# Mutations at the interface of a minibinder and a TetR-family regulator

The target was a TetR-family transcriptional regulator from Modestobacter sp. DSM 44400, or possibly one domain of it. Its site was an almost entirely helical surface, with hydrophobic side chains interspersed with charged ones. All structures and binding outcomes described here were computed, and none came from an assay.

Target sequence: MSVETVYAQGSEAALLMSSVDRALTGDDEDVPLTDRAAFRSALDESSPAAMIESFVGALTLVADRAGGLLIAFEDAAGSDAAIAELWAAAEQRLRVDYRRLVVAVTAAGPLPAGWDVETATDAMWATFPPRLAHTLVRSLAWPRERTVAWVSTTVTALLLPTDDRKHE

Starting binder sequence: SDDDDDEDDELAKEIDRLARKGKKILKRYKKKGKLSKKDAKALAKSMNKIMSFLYYFLFGGKGDDFFDDDD

The predicted pose of the binder on its target:
């Protein structure tokens, strides 16, 4: 175990590891308050555009850090049925998070005319999968701040009526 | 240095650790041409932990998913 790994497993990391282990058993009991203080919640934002930006920031951070695994995993899933099953399960979990964002956005304001939650979730998932954030940051070498700004603007344009998009 | 005064940096480093662990498993898969049951379980665990960290990044543990699907 490297020195980096030892420090990454400090008290906050240990609490998050406990919550992850509970999620693996299908028991998603509340995580201790210190874990909550370590995360910025998209649901605490006051506007749909701000909710989107917070979500995109978190997704971009994870895609930046775990993108090499995501690429290797997806590539291996194309060649191995057991890996494909594991990959599909991970994708399904992530899609649930996209849907949670869309639901929060609809609670704060309307979606574009003719869209429901499922359509908006599908559009966001198909248009902005985690691999896009990794491509921008790693393949195109965009600074993370530029990546977040561009993706947030684009998702806002996709999901929100025009007057919610201005100045955000 | 490994001392962070930002809790987000510590969490990001844990995500890095889990991602490296998963990549090592996939490297063994590519070398051996098959995925052992032990490695499949470890790969699933690493990916599930990364997804759970993303969940807590996004929602701060305030999500209500356990009353919908896991009661």
């Amino acid at each position: 175990m490297s020195v980096e790994t030892v420090y990454a497993q400090g008290s906050e990391a240990a609490l998050l590891m406990s919550s992850v282990d509970r999620a693996l058993t299908g028991d998603d009991e509340d995580v201790p308050l210190t874990d909550r203080a370590a995360f910025r919640s998209a649901l605490d934002e006051s506007s749909p555009a701000a909710m989107i930006e917070s979500f995109v920031g978190a997704l971009t951070l994870v895609a930046d850090r775990a993108g090499g695994l995501l690429i290797a995993f997806e590539d291996a899933a194309g060649s191995d049925a057991a890996i494909a099953e594991l990959w599909a399960a991970a994708e399904q979990r992530l899609r649930v998070d996209y849907r949670r964002l869309v639901v929060a956005v609809t609670a704060a304001g309307p979606l574009p005319a003719g869209w429901d939650v499922e359509t908006a979730t599908d559009a966001m998932w198909a248009t902005f999968p985690p691999r896009l954030a990794h491509t921008l940051v790693r393949s195109l070498a965009w600074p993370r701040e530029r990546t977040v700004a561009w993706v947030s603007t684009t998702v806002t344009a996709l999901l929100l009526p025009t007057d919610d998009r201005k100045h955000e | 240095s490994d001392d962070d005064d930002d809790e987000d940096d510590e969490l990001a480093k844990e995500i890095d650790r889990l991602a490296r662990k998963g990549k090592k498993i996939l490297k063994r898969y590519k070398k051996k041409g098959k995925l052992s049951k032990k490695d499949a379980k470890a790969l699933a665990k690493s990916m599930n932990k990364i997804m759970s960290f993303l969940y807590y990044f996004l929602f701060g543990g305030k999500g209500d998913d356990f009353f919908d699907d896991d009661d």

The 71-residue binder met the site mainly through two helices. Each design was made from, and compared with, the best binder so far, called the parent. All mutations were in the binder.

## Helix contacts and flanking loops

Design 1 carried L35→F/F59→M. Binder L35, in a loop, had touched target I83, while binder F59, on helix 2, had lain against target L43, D97 and R100. What the pair did was reduce predicted binding. The pose shifted, and the new phenylalanine kept the loop contact, but the methionine only grazed target F39. Losing the ring at position 59 was the likelier cause.

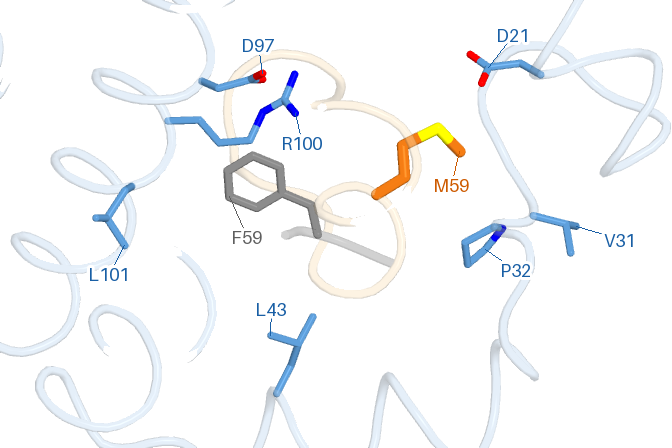
F59→M is shown near target L43, D97 and R100, with the old side chain gray, the new one orange and target residues blue. In every panel, a dashed line is a polar contact in that particular model; the description keeps to bonds found in a majority of the models.

Design 2, G22→R/L26→I, altered helix 1, where the glycine had brushed target L69 and the leucine had rested on target A72 and F73. The predicted outcome was a large loss of affinity. No reliable binding mode emerged. Arginine may have lacked room, or the β-branched isoleucine may have fitted poorly.

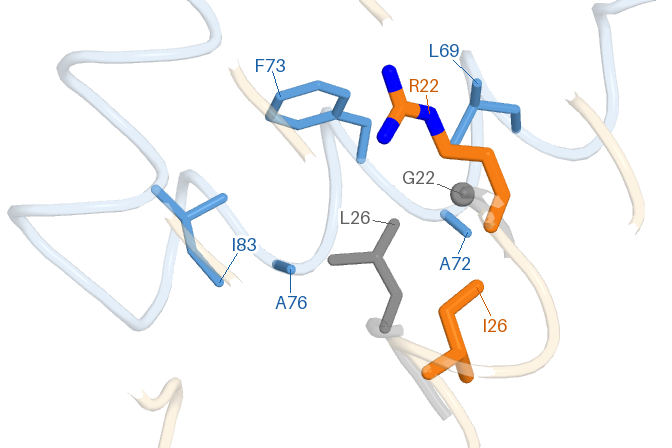
G22→R/L26→I is overlaid on the parent's pose beside target L69, A72 and F73.

Design 3, E14→Y/G22→I, replaced a helix 1 glutamate without lasting target contact and the same glycine beside target L69. Predicted affinity fell far below the parent's, and the binder could not be placed with confidence. Both larger residues at position 22 had accompanied large losses, suggesting limited space, although neither was tested alone.

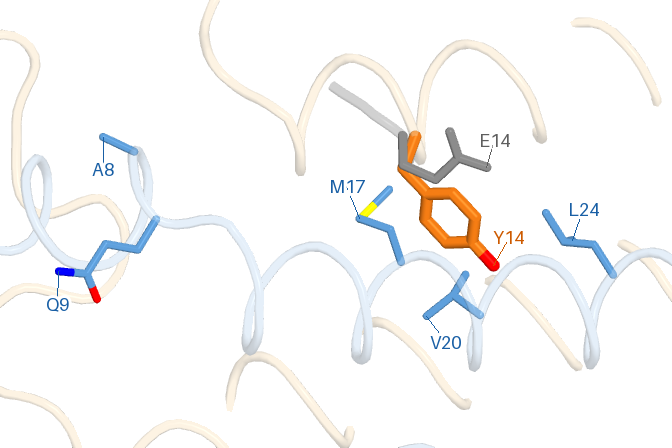
E14→Y is shown with target Q9, M17 and V20.

Design 4, K45→P/D64→V, changed a helix 2 lysine and an aspartate in the C-terminal tail, neither in steady contact with the target. Their effect was to cut predicted binding sharply. The model gave no dependable pose. Proline lacks the amide hydrogen needed within a helix and probably distorted helix 2.

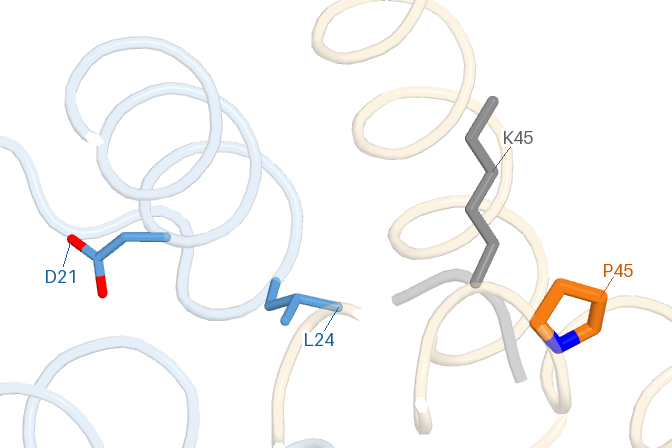
K45→P is shown with target D21 and L24.

Design 5, D2→S/E14→K, replaced two acidic residues that had no persistent target partner. The predicted outcome was essentially unchanged affinity, and the parent was kept. Neither new residue engaged the target, which probably explained the tolerance. The pose shifted, and contacts including that of binder N48 with target L24 lapsed without evident cost.

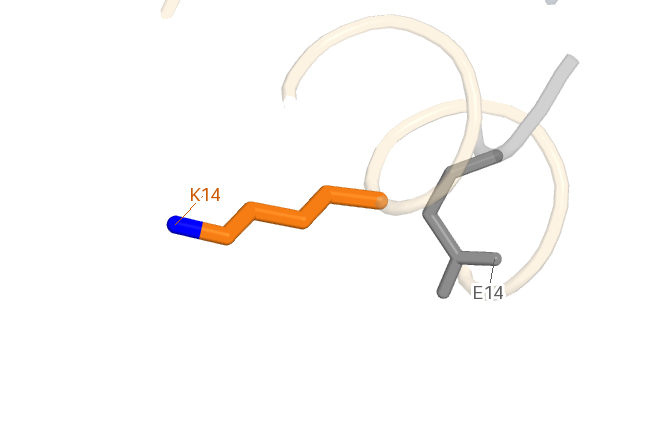
E14→K is shown with the parent overlaid on the new pose and no target residue near enough to draw.

Design 6, D2→R/L26→N, changed the free N-terminal aspartate and the leucine lying against target A72 and F73. Computed affinity was greatly diminished relative to the parent, and no credible complex formed. Position 2 had tolerated serine, so suspicion fell mainly on the polar asparagine facing a nonpolar patch.

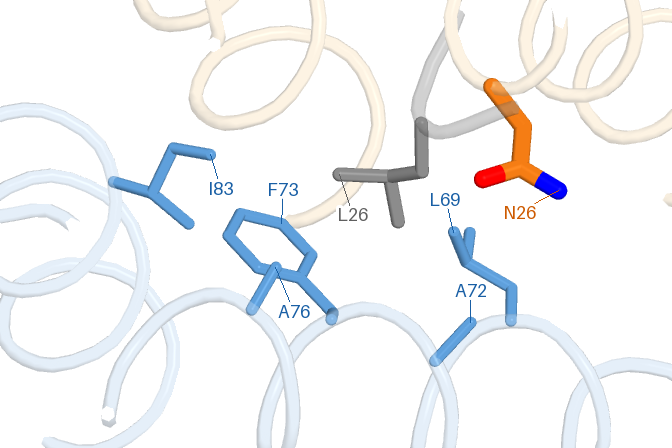
L26→N is overlaid on the parent's pose near target A72, F73 and A76.

Design 7, D64→E/D70→E, lengthened two tail residues, the first without a steady partner and the second near the like-charged target D28. These mutations left predicted binding about as it was and were not adopted. Neither glutamate held a target contact. The unfavorable charge pairing disappeared, but so did the salt bridge from binder D16 to target R65, and the effects may have cancelled.

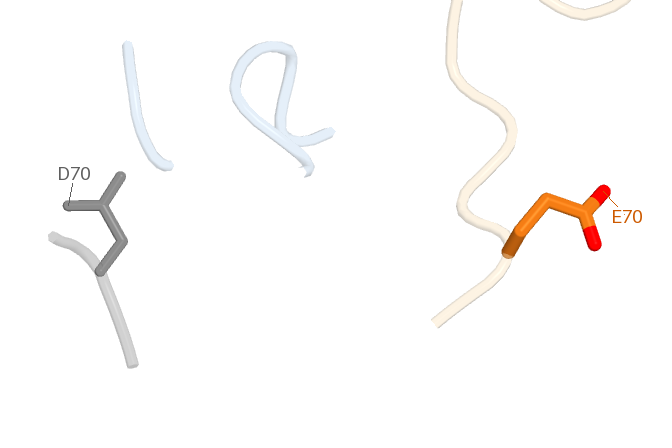
D70→E is shown with the parent overlaid on the new pose and no target residue within drawing range.

## The hydrophobic face of helix 2

Design 8 carried L11→I/A19→M/L43→Y/L54→A. Binder L11 had no steady partner, whereas A19 had touched target A66 and L69, L43 target F73, and L54 target A58, L59 and V62. A large loss of affinity was predicted, with no trustworthy pose. Crowding at positions 19 and 43 or a cavity at position 54 could each have contributed.

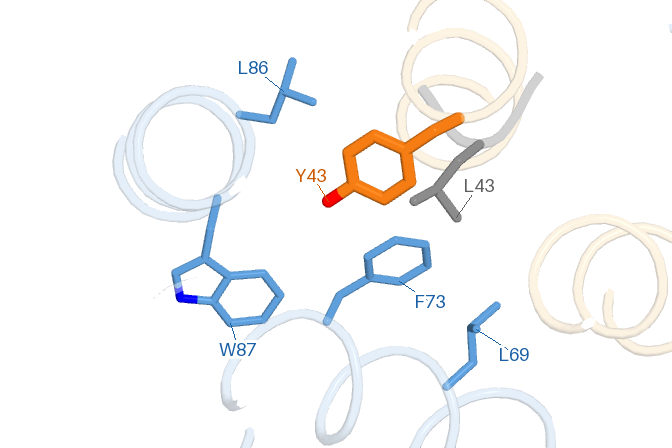
L43→Y is shown among target L69, F73, L86 and W87.

Design 9 carried I15→L/L26→R/I50→K/L58→F. Binder I15 had contacted target R65, L26 target A72 and F73, and I50 target A66. Binder L58 had met target F55, A58 and D97 and shared a backbone hydrogen bond with target A42. Predicted affinity dropped steeply against the parent, and the binder found no well-defined position. Placing two positive charges against nonpolar surface was a plausible cause.

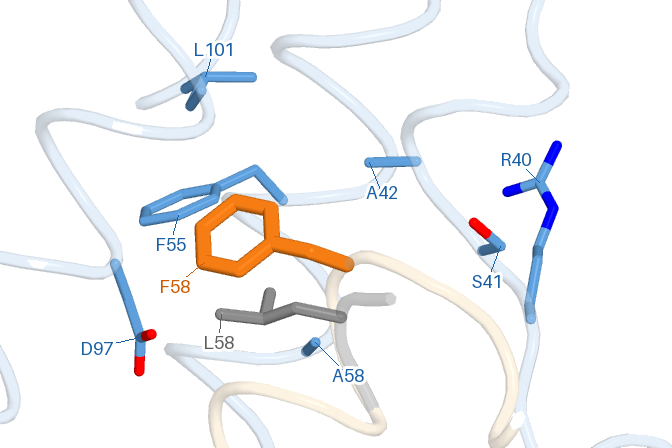
L58→F is overlaid on the parent's pose near target A42, F55, A58 and D97.

Design 10, L54→F/L58→V, changed two leucines a helical turn apart. The first had touched target A58, L59 and V62, and the second target A42, F55, A58 and D97. What this pair did was boost predicted binding, and the design became the parent. In a shifted pose, binder F54 kept the leucine's partners and also reached target F55, L94 and D97. Binder V58 retained target F55 and the backbone bond to A42, adding another to target S41, while binder F59 also gained target F55. The ring probably filled the hydrophobic recess more completely, perhaps with the smaller valine making room.

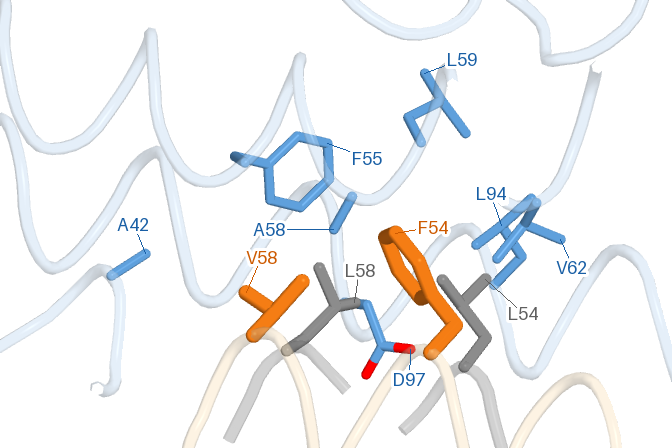
L54→F/L58→V is shown with target A42, F55, L59, V62 and L94.

## Helix 1 and the surface around target R65

Design 11 carried D16→E/L18→M/A19→E/A44→S. Binder D16 had formed a salt bridge with target R65, and L18 had no steady contact. Binder A19 had touched target A66 and L69, and A44, on helix 2, target L16. The predicted outcome was a loss of affinity. The pose moved, but both glutamates kept their predecessors' partners, while the methionine skimmed target L69 and the serine target L86. A carboxylate against nonpolar surface at position 19, or weaker packing at position 44, may have been responsible.

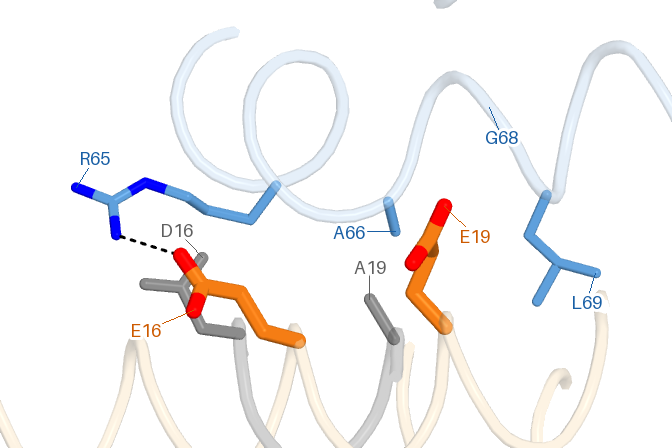
D16→E/A19→E is shown beside target R65, A66, G68 and L69.

Design 12, D8→S/A12→L, altered the early part of helix 1, where the aspartate had grazed target F39 and the alanine had touched target R65. Predicted affinity improved over the parent, and both mutations were carried forward. The pose adjusted, and binder M47 lost target A90. The serine made no steady contact, but the leucine spanned target L61 and R65. This added hydrophobic coverage was the likelier source of the gain, although removing a negative charge may also have helped.

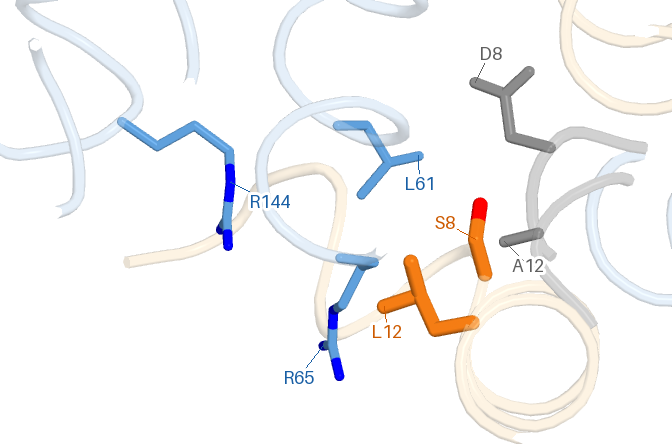
D8→S/A12→L is shown with target L61, R65 and R144.

Design 13 carried D3→E/D16→E/A19→E/L43→A. Binder D3 had no steady partner, D16 had paired with target R65, A19 had touched target A66, and L43 had rested on target F73. Together the mutations greatly reduced predicted binding and left no reliable pose. The glutamates at positions 16 and 19 had already accompanied a loss, and stripping the leucine from target F73 may have compounded it.

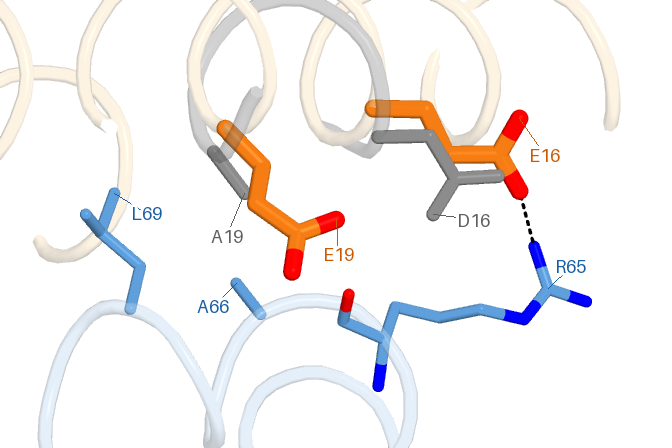
D16→E/A19→E is shown near target R65, A66 and L69.

## The C-terminal part of helix 2

Design 14, I50→V/F59→L, reduced the size of two side chains that had contacted, respectively, target A66 and target L43 and F55. The prediction was a large loss of affinity. In the shifted pose, the valine scarcely reached target V62 and A66, and the leucine lay against target L16 and F39. Binder V58 gained target F39, but binder M51 and S52 lost target R93, and binder F53 lost target L16. The smaller residues apparently let helix 2 settle less favorably.

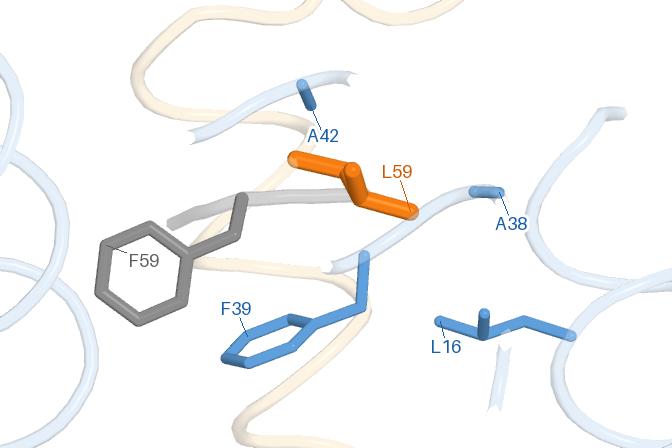
F59→L is shown near target L16, A38, F39 and A42, with the parent overlaid on the new pose.

Design 15, F54→L/D64→P, changed an unengaged tail residue and restored leucine where phenylalanine had touched target F55, A58, L59, V62, L94 and D97. Computed affinity was diminished versus the parent. The leucine reached only target A58 and L59, and as the pose moved, binder Y56 lost target L33 and binder F59 lost target F55. This supported a role for the ring at position 54, although the proline could not be excluded.

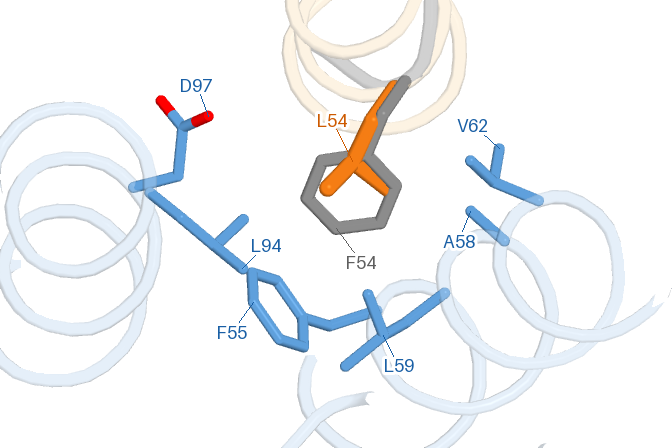
F54→L is shown among target F55, A58, L59, V62, L94 and D97.

Design 16, V58→T/F59→M, replaced a valine that had touched target F55 and a phenylalanine that had touched target L43 and F55. The effect was to weaken predicted binding. In an altered pose, the threonine kept target F55 and made backbone hydrogen bonds to target S41 and A42, while the methionine held only target L43. Binder N48 lost its hydrogen bond to target R93, and binder Y56 left target L33. Every replacement of binder F59 had accompanied a loss, suggesting a preference for the ring, though none was isolated.

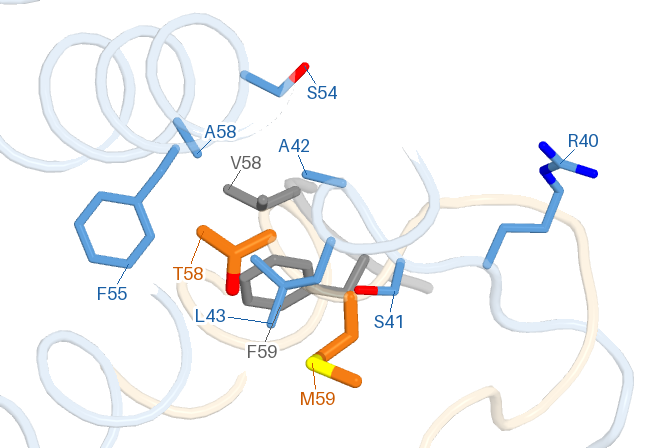
V58→T/F59→M is shown with target S41, A42, L43 and F55.

## Positions across both helices and the tail

Design 17, I15→R/D64→Y, changed a helix 1 isoleucine in light contact with target V62 and R65, along with the unengaged tail aspartate. The predicted outcome was a severe loss of affinity, with no convincing placement of the binder. The arginine may have been repelled by target R65, although the tyrosine could also have interfered.

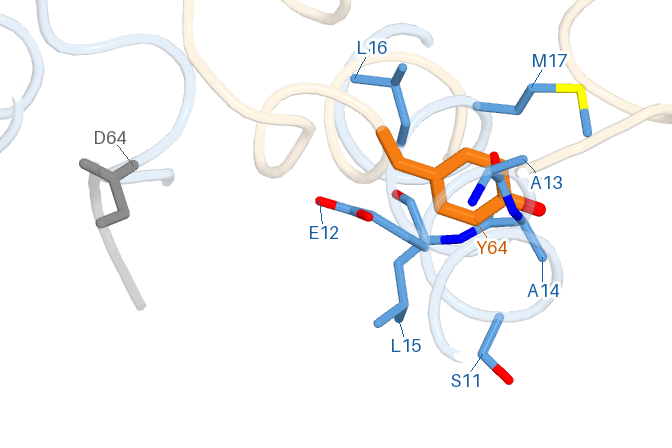
D64→Y is overlaid on the parent's pose near target E12, A13, L16 and M17.

Design 18 carried I15→V/Y29→W/M51→W/Y55→H. On helix 1, binder I15 had brushed target V62 and R65, and Y29 had touched target A76, D80 and I83. On helix 2, binder M51 had met target A90 and R93, and Y55 target R100. Predicted affinity rose above the parent's, and all four mutations were kept.

The pose shifted, and binder W51 lay among target L59, V62, L70, A90, L94 and P130. Binder W29 kept the tyrosine's partners and added target S79 and a hydrogen bond to target D80. Binder H55 hydrogen-bonded to target D97, and binder V15 sat against target R65. Binder M47 regained target A90, while binder F53 lost target L16. Fuller hydrophobic burial and the new hydrogen bonds plausibly contributed, but their shares could not be separated.

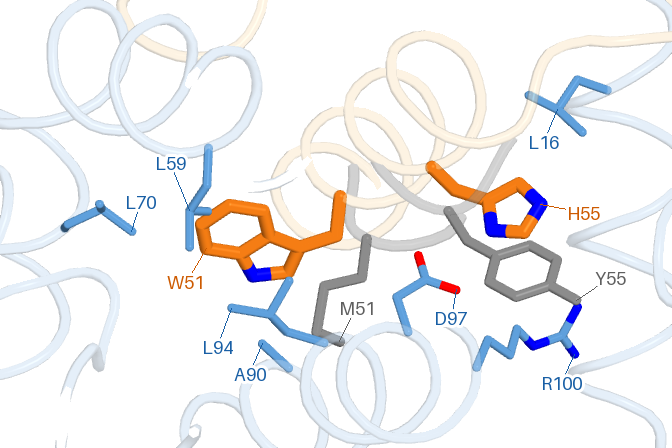
M51→W/Y55→H is shown with target L59, L70, A90, L94, D97 and R100.

## The interface as a whole

Design 18 was the best overall, with a confidently modelled interface and far better predicted binding than the starting binder. It had accumulated D8→S/A12→L/I15→V/Y29→W/M51→W/L54→F/Y55→H/L58→V.

Final binder sequence: SDDDDDESDELLKEVDRLARKGKKILKRWKKKGKLSKKDAKALAKSMNKIWSFFHYFVFGGKGDDFFDDDD

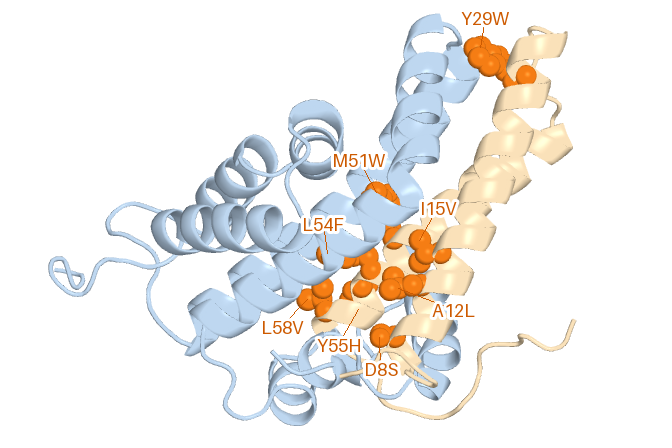
The final complex is shown with the target pale blue, the binder pale orange and side chains that differ from the start as orange spheres.

The predictions favored an aromatic core on helix 2, with binder W51 and F54 against target L59, V62 and L94, and binder F59 beside a compact V58 on target F55. Nonpolar binder residues L26, L43, M47 and I50 covered the target stretch from A66 to F73. Around this core, the favored binder placed leucine at position 12 against target L61, an acid at 16 opposite target R65, and hydrogen-bonding rings at 29 and 55 facing target D80 and D97, respectively.

Because mutations were always combined, the features to avoid remained inferences. The predictions disfavored bulk at binder position 22, charged or polar residues at 15, 19, 26 and 50, smaller side chains at 43, 50, 54 and 59, and proline within helix 2.